Biochemist: The target is an ANTAR domain-containing protein from Streptomyces, or possibly one domain of it. The site is largely helical, mixing nonpolar and charged side chains.

Target sequence: MTQHGHERPDGATGSDEEVAEEVAELKEEVAQLQQAVQSHAIVDQAIGLLVGLGQITPAEAWDALREVSMNTNTKLREVAETLIDWGCSGVLPGDIRAELEHRLMQQRRNSQCADVEPPTG

Starting minibinder, 70 residues: DDDDDDLTLEEWLKRHGEQIAHLFSVLKRLEEKSGDGDDETQEYLDDGFEYAFDALTTFLNFLKRFEKDS

Predicted starting complex, target first:
Amino acid sequence: MTQHGHERPDGATGSDEEVAEEVAELKEEVAQLQQAVQSHAIVDQAIGLLVGLGQITPAEAWDALREVSMNTNTKLREVAETLIDWGCSGVLPGDIRAELEHRLMQQRRNSQCADVEPPTG
Amino acid sequence: DDDDDDLTLEEWLKRHGEQIAHLFSVLKRLEEKSGDGDDETQEYLDDGFEYAFDALTTFLNFLKRFEKDS
Repeated sequence: MTQHGHERPDGATGSDEEVAEEVAELKEEVAQLQQAVQSHAIVDQAIGLLVGLGQITPAEAWDALREVSMNTNTKLREVAETLIDWGCSGVLPGDIRAELEHRLMQQRRNSQCADVEPPTG
Repeated sequence: DDDDDDLTLEEWLKRHGEQIAHLFSVLKRLEEKSGDGDDETQEYLDDGFEYAFDALTTFLNFLKRFEKDS
């Protein structure tokens, strides 16, 4: 008998190929998780930016981000990325800027004085 | 899949922490599975763990900023 199959563990001959396939699958899962973690981190960073700039609570900043996302039909992560890029470049797209400024002023006034909405058209 | 259109900040942050924990778990499995793998895989692991630790540190610092103010 030239082949030595009689004491061969089930993974002995295929283990290198199966290990390589499992390693590739794990690398892909790592990449997808890194993307998910980064997307969450970007949103959290935008929350912190709004808290610092707007002097509002984290929950209020979260609500403001969600409202901007809904009213501009822009994904939450993309709104957050735009805000963080604005902090670096000083440029914020006009529709996002207008909605964000409106929402932050509304949040502050609601926190300090509920009936101090400026007279508007 | 439930009615989660009104996700709270607390639920959002819990998901963030769970994803970081999951990333560490998968990185540990990759490390165990690869053993003395090739240089490309080892560099991938080194970069991955560095990212995960930075992400964890940033997340924990984020949480502490809001705990201290109130």

Structural biologist: Every structure and binding outcome here is a computed prediction, not a measurement. Each mutant is built on, and compared with, the best binder so far, the incumbent.

Biochemist: What about W12Y/T58L? Binder W12 rests on target H40, V43 and W62 and hydrogen-bonds to D44. T58 has no steady contact.

Structural biologist: The predicted effect is neutral. Tyrosine keeps that packing and bonds to target H40 instead, so another aromatic ring seems to serve. L58 makes no steady contact either.

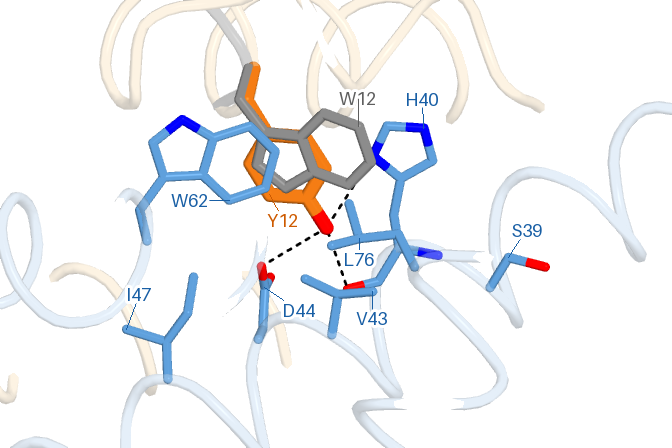
W12Y near target H40, V43, D44 and W62, with the old side chain gray, the new one orange and target residues blue. The close-ups each come from a single predicted structure, whose polar contacts are dashed; only those that persist from model to model count as bonds in the text.

Biochemist: And L23M/R65I? L23, in the binder's second helix, lies against target V30, L33 and Q34. R65, in the third, grazes target G48.

Structural biologist: There is little predicted change. Methionine trades target V30 for V37, plausibly an even nonpolar exchange, and isoleucine reaches target P58.

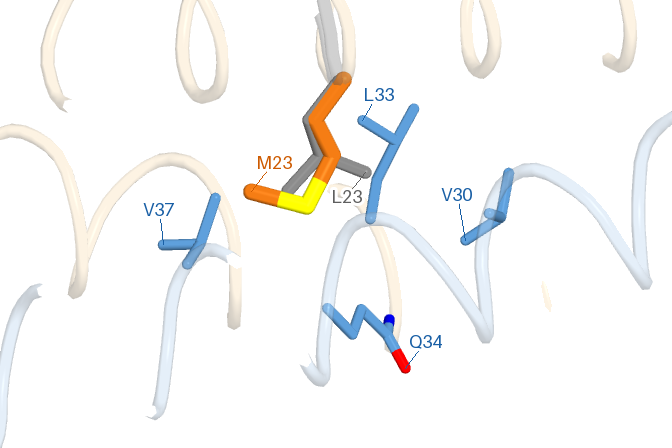
L23M beside target V30, L33, Q34 and V37.

Biochemist: L13K/L23I changes that same leucine, plus one that only brushes target D44.

Structural biologist: The predicted effect is strongly negative. Isoleucine touches the same residues as methionine did, and lysine has no steady partner, so contacts explain little. Either edit might unsettle the binder's helix.

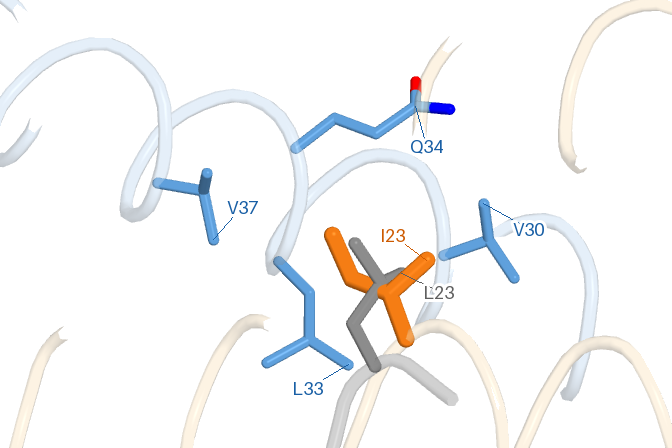
L23I beside target V30, L33, Q34 and V37.

Biochemist: What of L9I/L30F? At opposite ends of the second helix, L9 meets target P58 and W62, and L30 meets target V23, L26 and K27.

Structural biologist: Strongly negative, with no reliable pose predicted. Either patch may need leucine's shape, since isoleucine branches nearer the backbone and phenylalanine is bulkier.

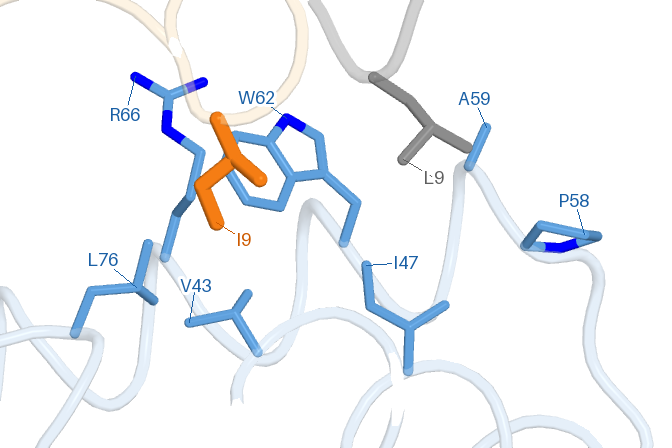
L9I laid onto the incumbent's pose, near target P58, A59 and W62.

Biochemist: In Q19M/H22F, the glutamine starts against target A36 and the histidine against target L33.

Structural biologist: This one is predicted to be neutral. Both contacts survive, and methionine adds target H40. Extra nonpolar surface here apparently buys little.

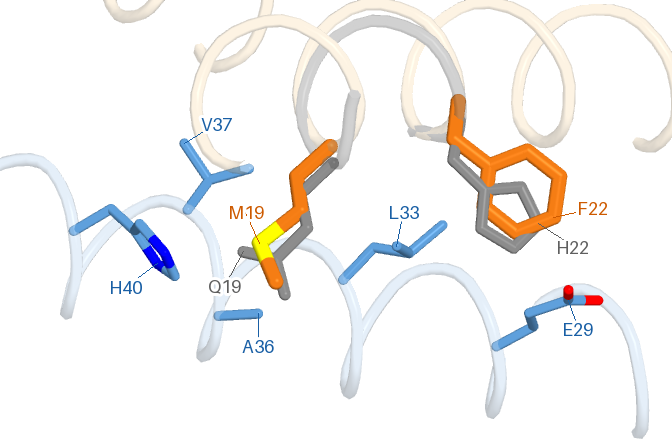
Q19M/H22F near target L33, A36 and H40.

Biochemist: How about Y44F/L56E? Binder Y44, in the third helix, covers target K27 and V30 and hydrogen-bonds to the K27 backbone. L56 has no steady partner.

Structural biologist: The predicted effect is positive, making this the incumbent. Phenylalanine keeps the packing without the hydrogen bond. E56 stays off the target and may suit solvent better than leucine, but neither edit can be credited alone.

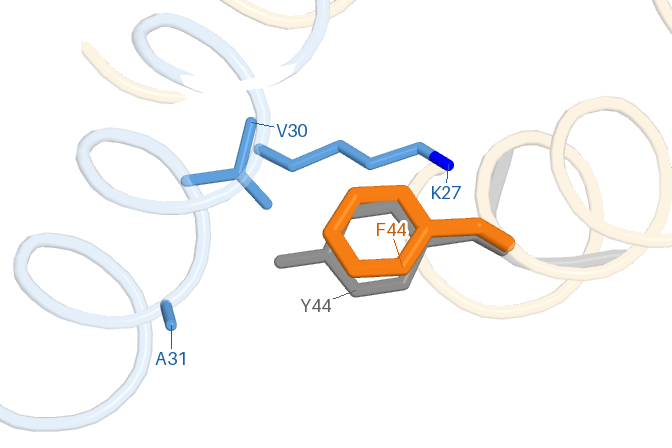
Y44F beside target K27, V30 and A31.

Biochemist: Then W12Q/F44K? Binder W12 now touches target L76 as well as its earlier partners, and F44 covers target K27 and V30.

Structural biologist: Here the predicted effect is negative. Glutamine bonds to target H40 but packs only against W62, while lysine loses target V30 and puts a positive charge near K27. Giving up two aromatic rings probably leaves nonpolar surface uncovered.

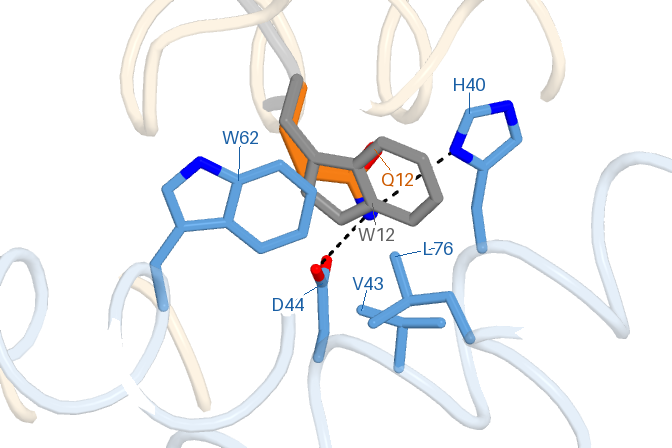
W12Q near target H40, V43, D44, W62 and L76.

Biochemist: And A55F/F62L? Binder A55 skims target V37, and binder F62 leans on target D44 and I47.

Structural biologist: The prediction hardly moves. F55 reaches target V37, Q38 and A41, while leucine lets go of I47 and binder Y51 loses some contacts. Gains and losses may cancel.

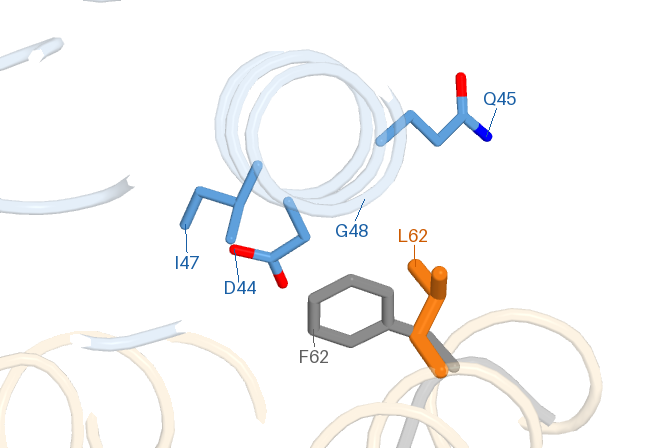
F62L near target D44, I47 and G48.

Biochemist: K33R/R65H changes a lysine salt-bridged to target E22 and the arginine grazing target G48.

Structural biologist: No real effect is predicted. R33 keeps the bridge and adds target L26, so either positive side chain seems adequate. H65 has no steady contact.

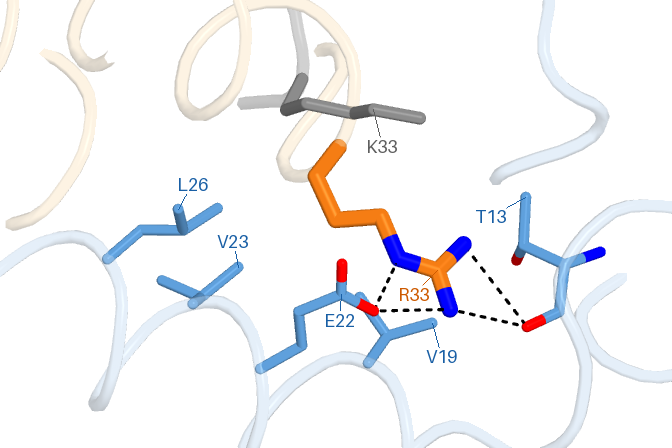
K33R near target V19, E22 and L26.

Biochemist: What about L23R/L30R? One leucine covers target V30, L33 and Q34, the other target V23, L26 and K27.

Structural biologist: The predicted effect is severely negative, and no credible pose emerges. Two charges facing a mostly nonpolar stripe are a likely cause, with one also near target K27.

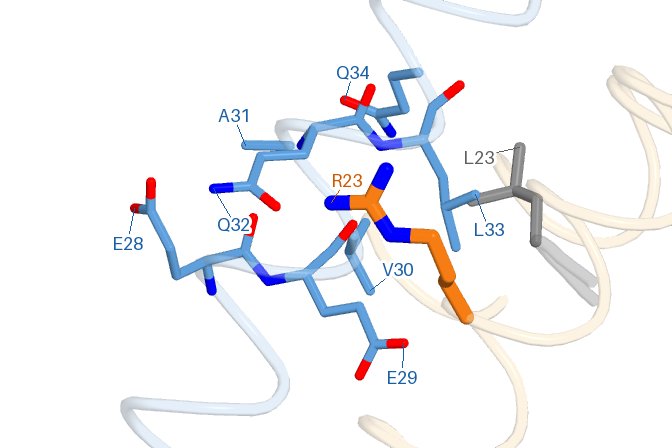
L23R laid onto the incumbent's pose, near target V30, L33 and Q34.

Biochemist: Take Q19A/F44P. Binder Q19 touches target A36 and now bonds to H40; F44 sits on target K27 and V30.

Structural biologist: Strongly negative, and the predicted pose becomes uncertain. Proline is the likelier cause, because it removes the ring and interrupts the helix's backbone hydrogen bonding, though alanine may contribute.

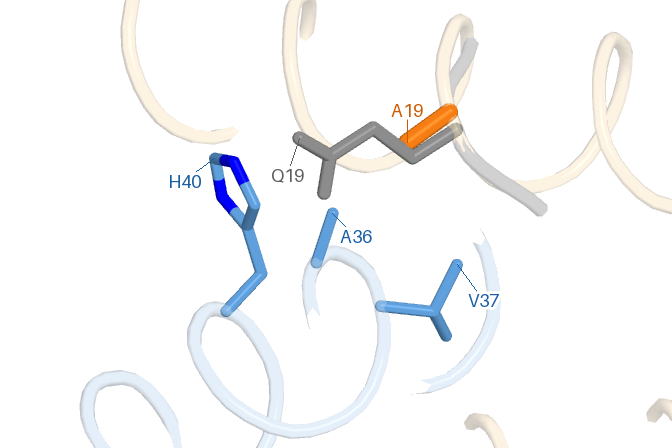
Q19A near target A36, V37 and H40.

Biochemist: And H22F/L27F? Binder H22 touches target L33 and bonds to E29, while binder L27 meets target V30.

Structural biologist: The predicted effect is large and negative. Both rings keep the packing, but the hydrogen bond goes and binder L23 slips off target V30. H22F was tolerated earlier, so I suspect crowding by F27.

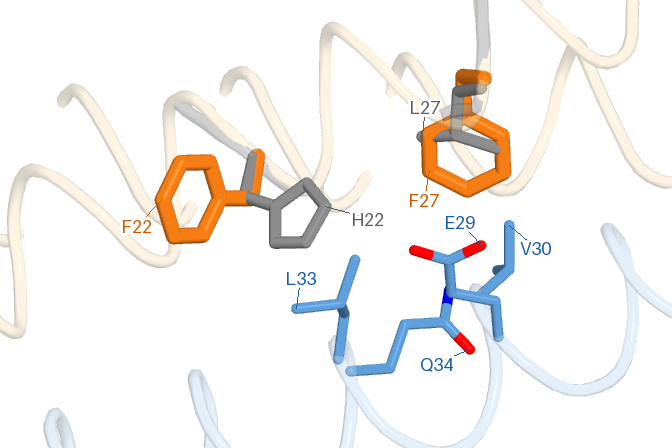
H22F/L27F near target E29, V30 and L33.

Biochemist: L9M/A55P alters the leucine on target P58 and W62, and the alanine skimming target V37.

Structural biologist: No dependable pose is predicted, a strongly negative result. Proline could distort the third helix. Both L9 mutants lose the pose, but each carries another suspect edit.

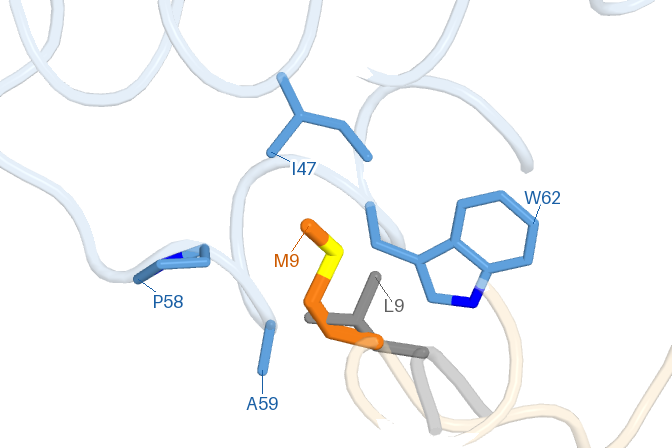
L9M near target I47, P58, A59 and W62.

Biochemist: What of F44Y/F62W? These binder rings cover target K27 and V30, and target D44 and I47, respectively.

Structural biologist: Neutral, by prediction. Both keep their packing and add backbone hydrogen bonds, tyrosine to target K27 and tryptophan to target D44. Ring contact seems to matter more than those bonds.

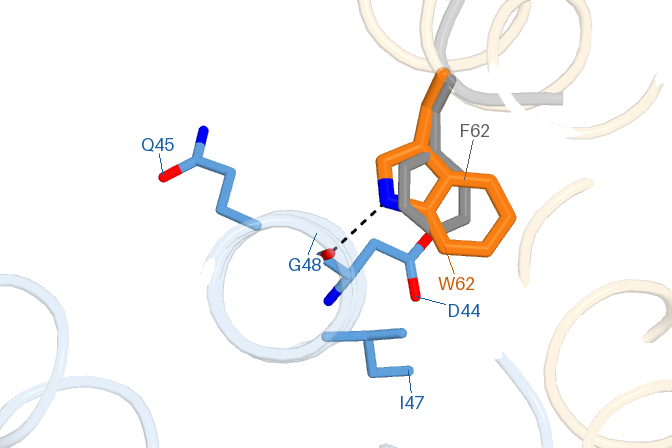
F62W near target D44, I47 and G48.

Biochemist: In L23E/F66I, the leucine starts on target V30, L33 and Q34, and the phenylalanine on target V51 and P58.

Structural biologist: The predicted effect is negligible, although glutamate keeps only target L33 and isoleucine only P58. The contacts don't explain that tolerance, but binder position 23 evidently need not be nonpolar.

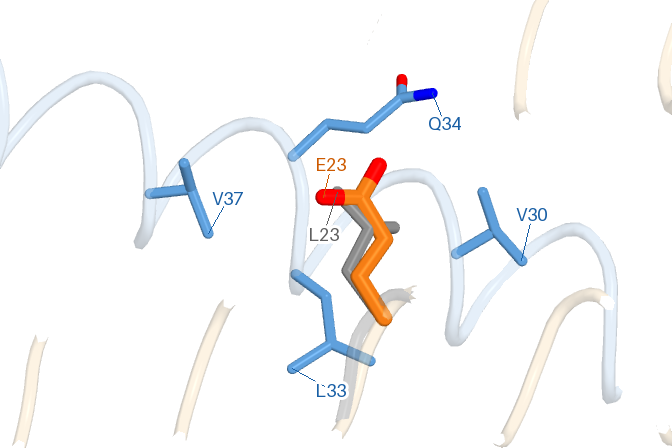
L23E beside target V30, L33, Q34 and V37.

Biochemist: And R29E/G48S? Binder R29 lies against target L26, and binder G48 just brushes target Q34.

Structural biologist: The prediction stays level. Glutamate still touches target L26, suggesting that charge matters little there, and serine bonds to target Q34 without evident benefit.

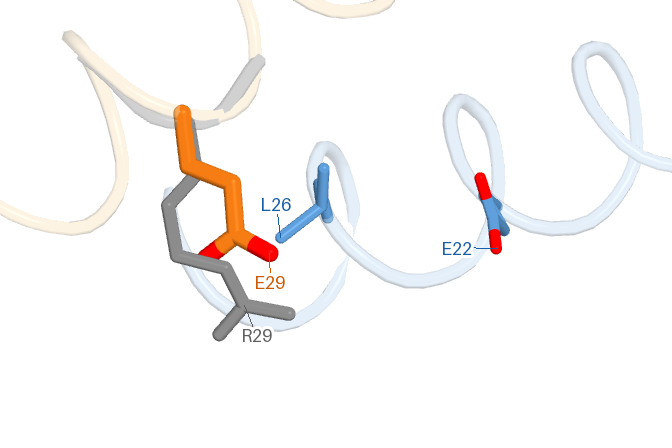
R29E near target E22 and L26.

Biochemist: How does H16L/L23F fare? Binder H16 meets target H40 and A41 and bonds to D44; L23 has its usual three partners.

Structural biologist: Its predicted effect is negative. Phenylalanine adds target V37, while leucine touches V37 and H40 but cannot bond to D44. Losing that polar link may be the cost, though the added bulk could contribute.

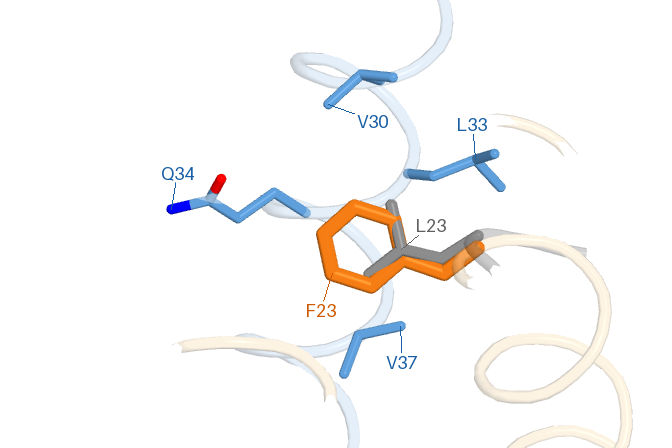
L23F beside target V30, L33, Q34 and V37.

Biochemist: H16Y/V26T changes the same histidine, plus a valine resting on target E29, V30 and L33.

Structural biologist: A negative effect is predicted. Threonine keeps valine's partners, but tyrosine retains only target H40. Binder H16 and W12 both lose their bonds to target D44, and binder L7 its backbone bond to target W62. That points toward the histidine edit without isolating it.

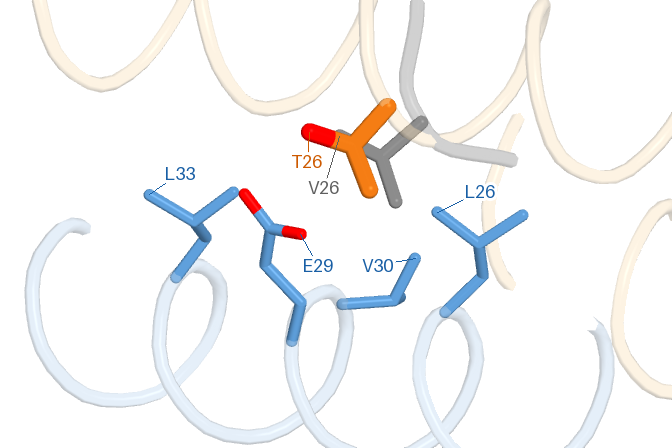
V26T near target E29, V30 and L33.

Biochemist: What about D5L/F66V? D5, in the binder's first helix, makes a backbone hydrogen bond to target R66. F66 touches target V51 and P58.

Structural biologist: The predicted effect is positive, and this becomes the incumbent. Leucine keeps the bond and settles against target R66, S69, M70 and L76, while valine retains only P58. The new nonpolar packing is the likely gain, though the edits come together.

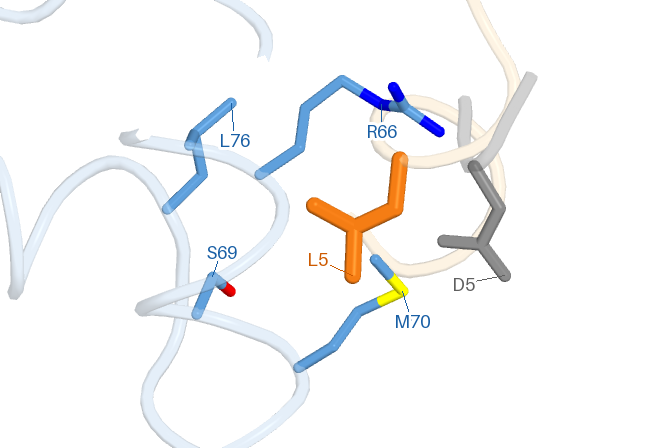
D5L near target R66, S69, M70 and L76.

Biochemist: Which design is best overall?

Structural biologist: That one, carrying D5L/Y44F/L56E/F66V. It is predicted to be far better than the start, with a confidently modelled interface.

Final sequence: DDDDLDLTLEEWLKRHGEQIAHLFSVLKRLEEKSGDGDDETQEFLDDGFEYAFDAETTFLNFLKRVEKDS

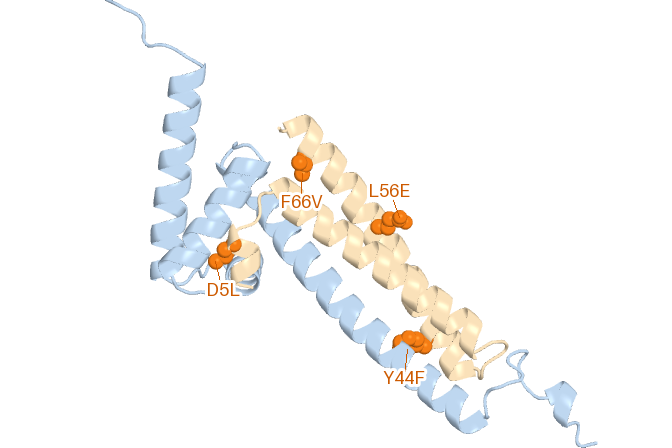
The final complex, with the target pale blue, the binder pale orange and side chains differing from the start as orange spheres.

Biochemist: So what does this target want?

Structural biologist: The predictions favor nonpolar cover along its helical stripe from V23 to V37, supplied by binder L23, V26, L27, L30 and an aromatic ring at 44. Near target M70, L76 and W62, they favor leucines at binder positions 5 and 9 and an aromatic at 12. They also favor keeping binder H16 bonded to target D44, and a positive side chain at binder 33 facing target E22. Binder positions 29, 62, 65 and 66 look forgiving, and 23 accepts some replacements but perhaps not others.

With the caution that every edit comes paired, the predictions argue against prolines in the third helix, bulky rings at binder 27 or 30, and positive charges at binder 30 or 44, beside target K27.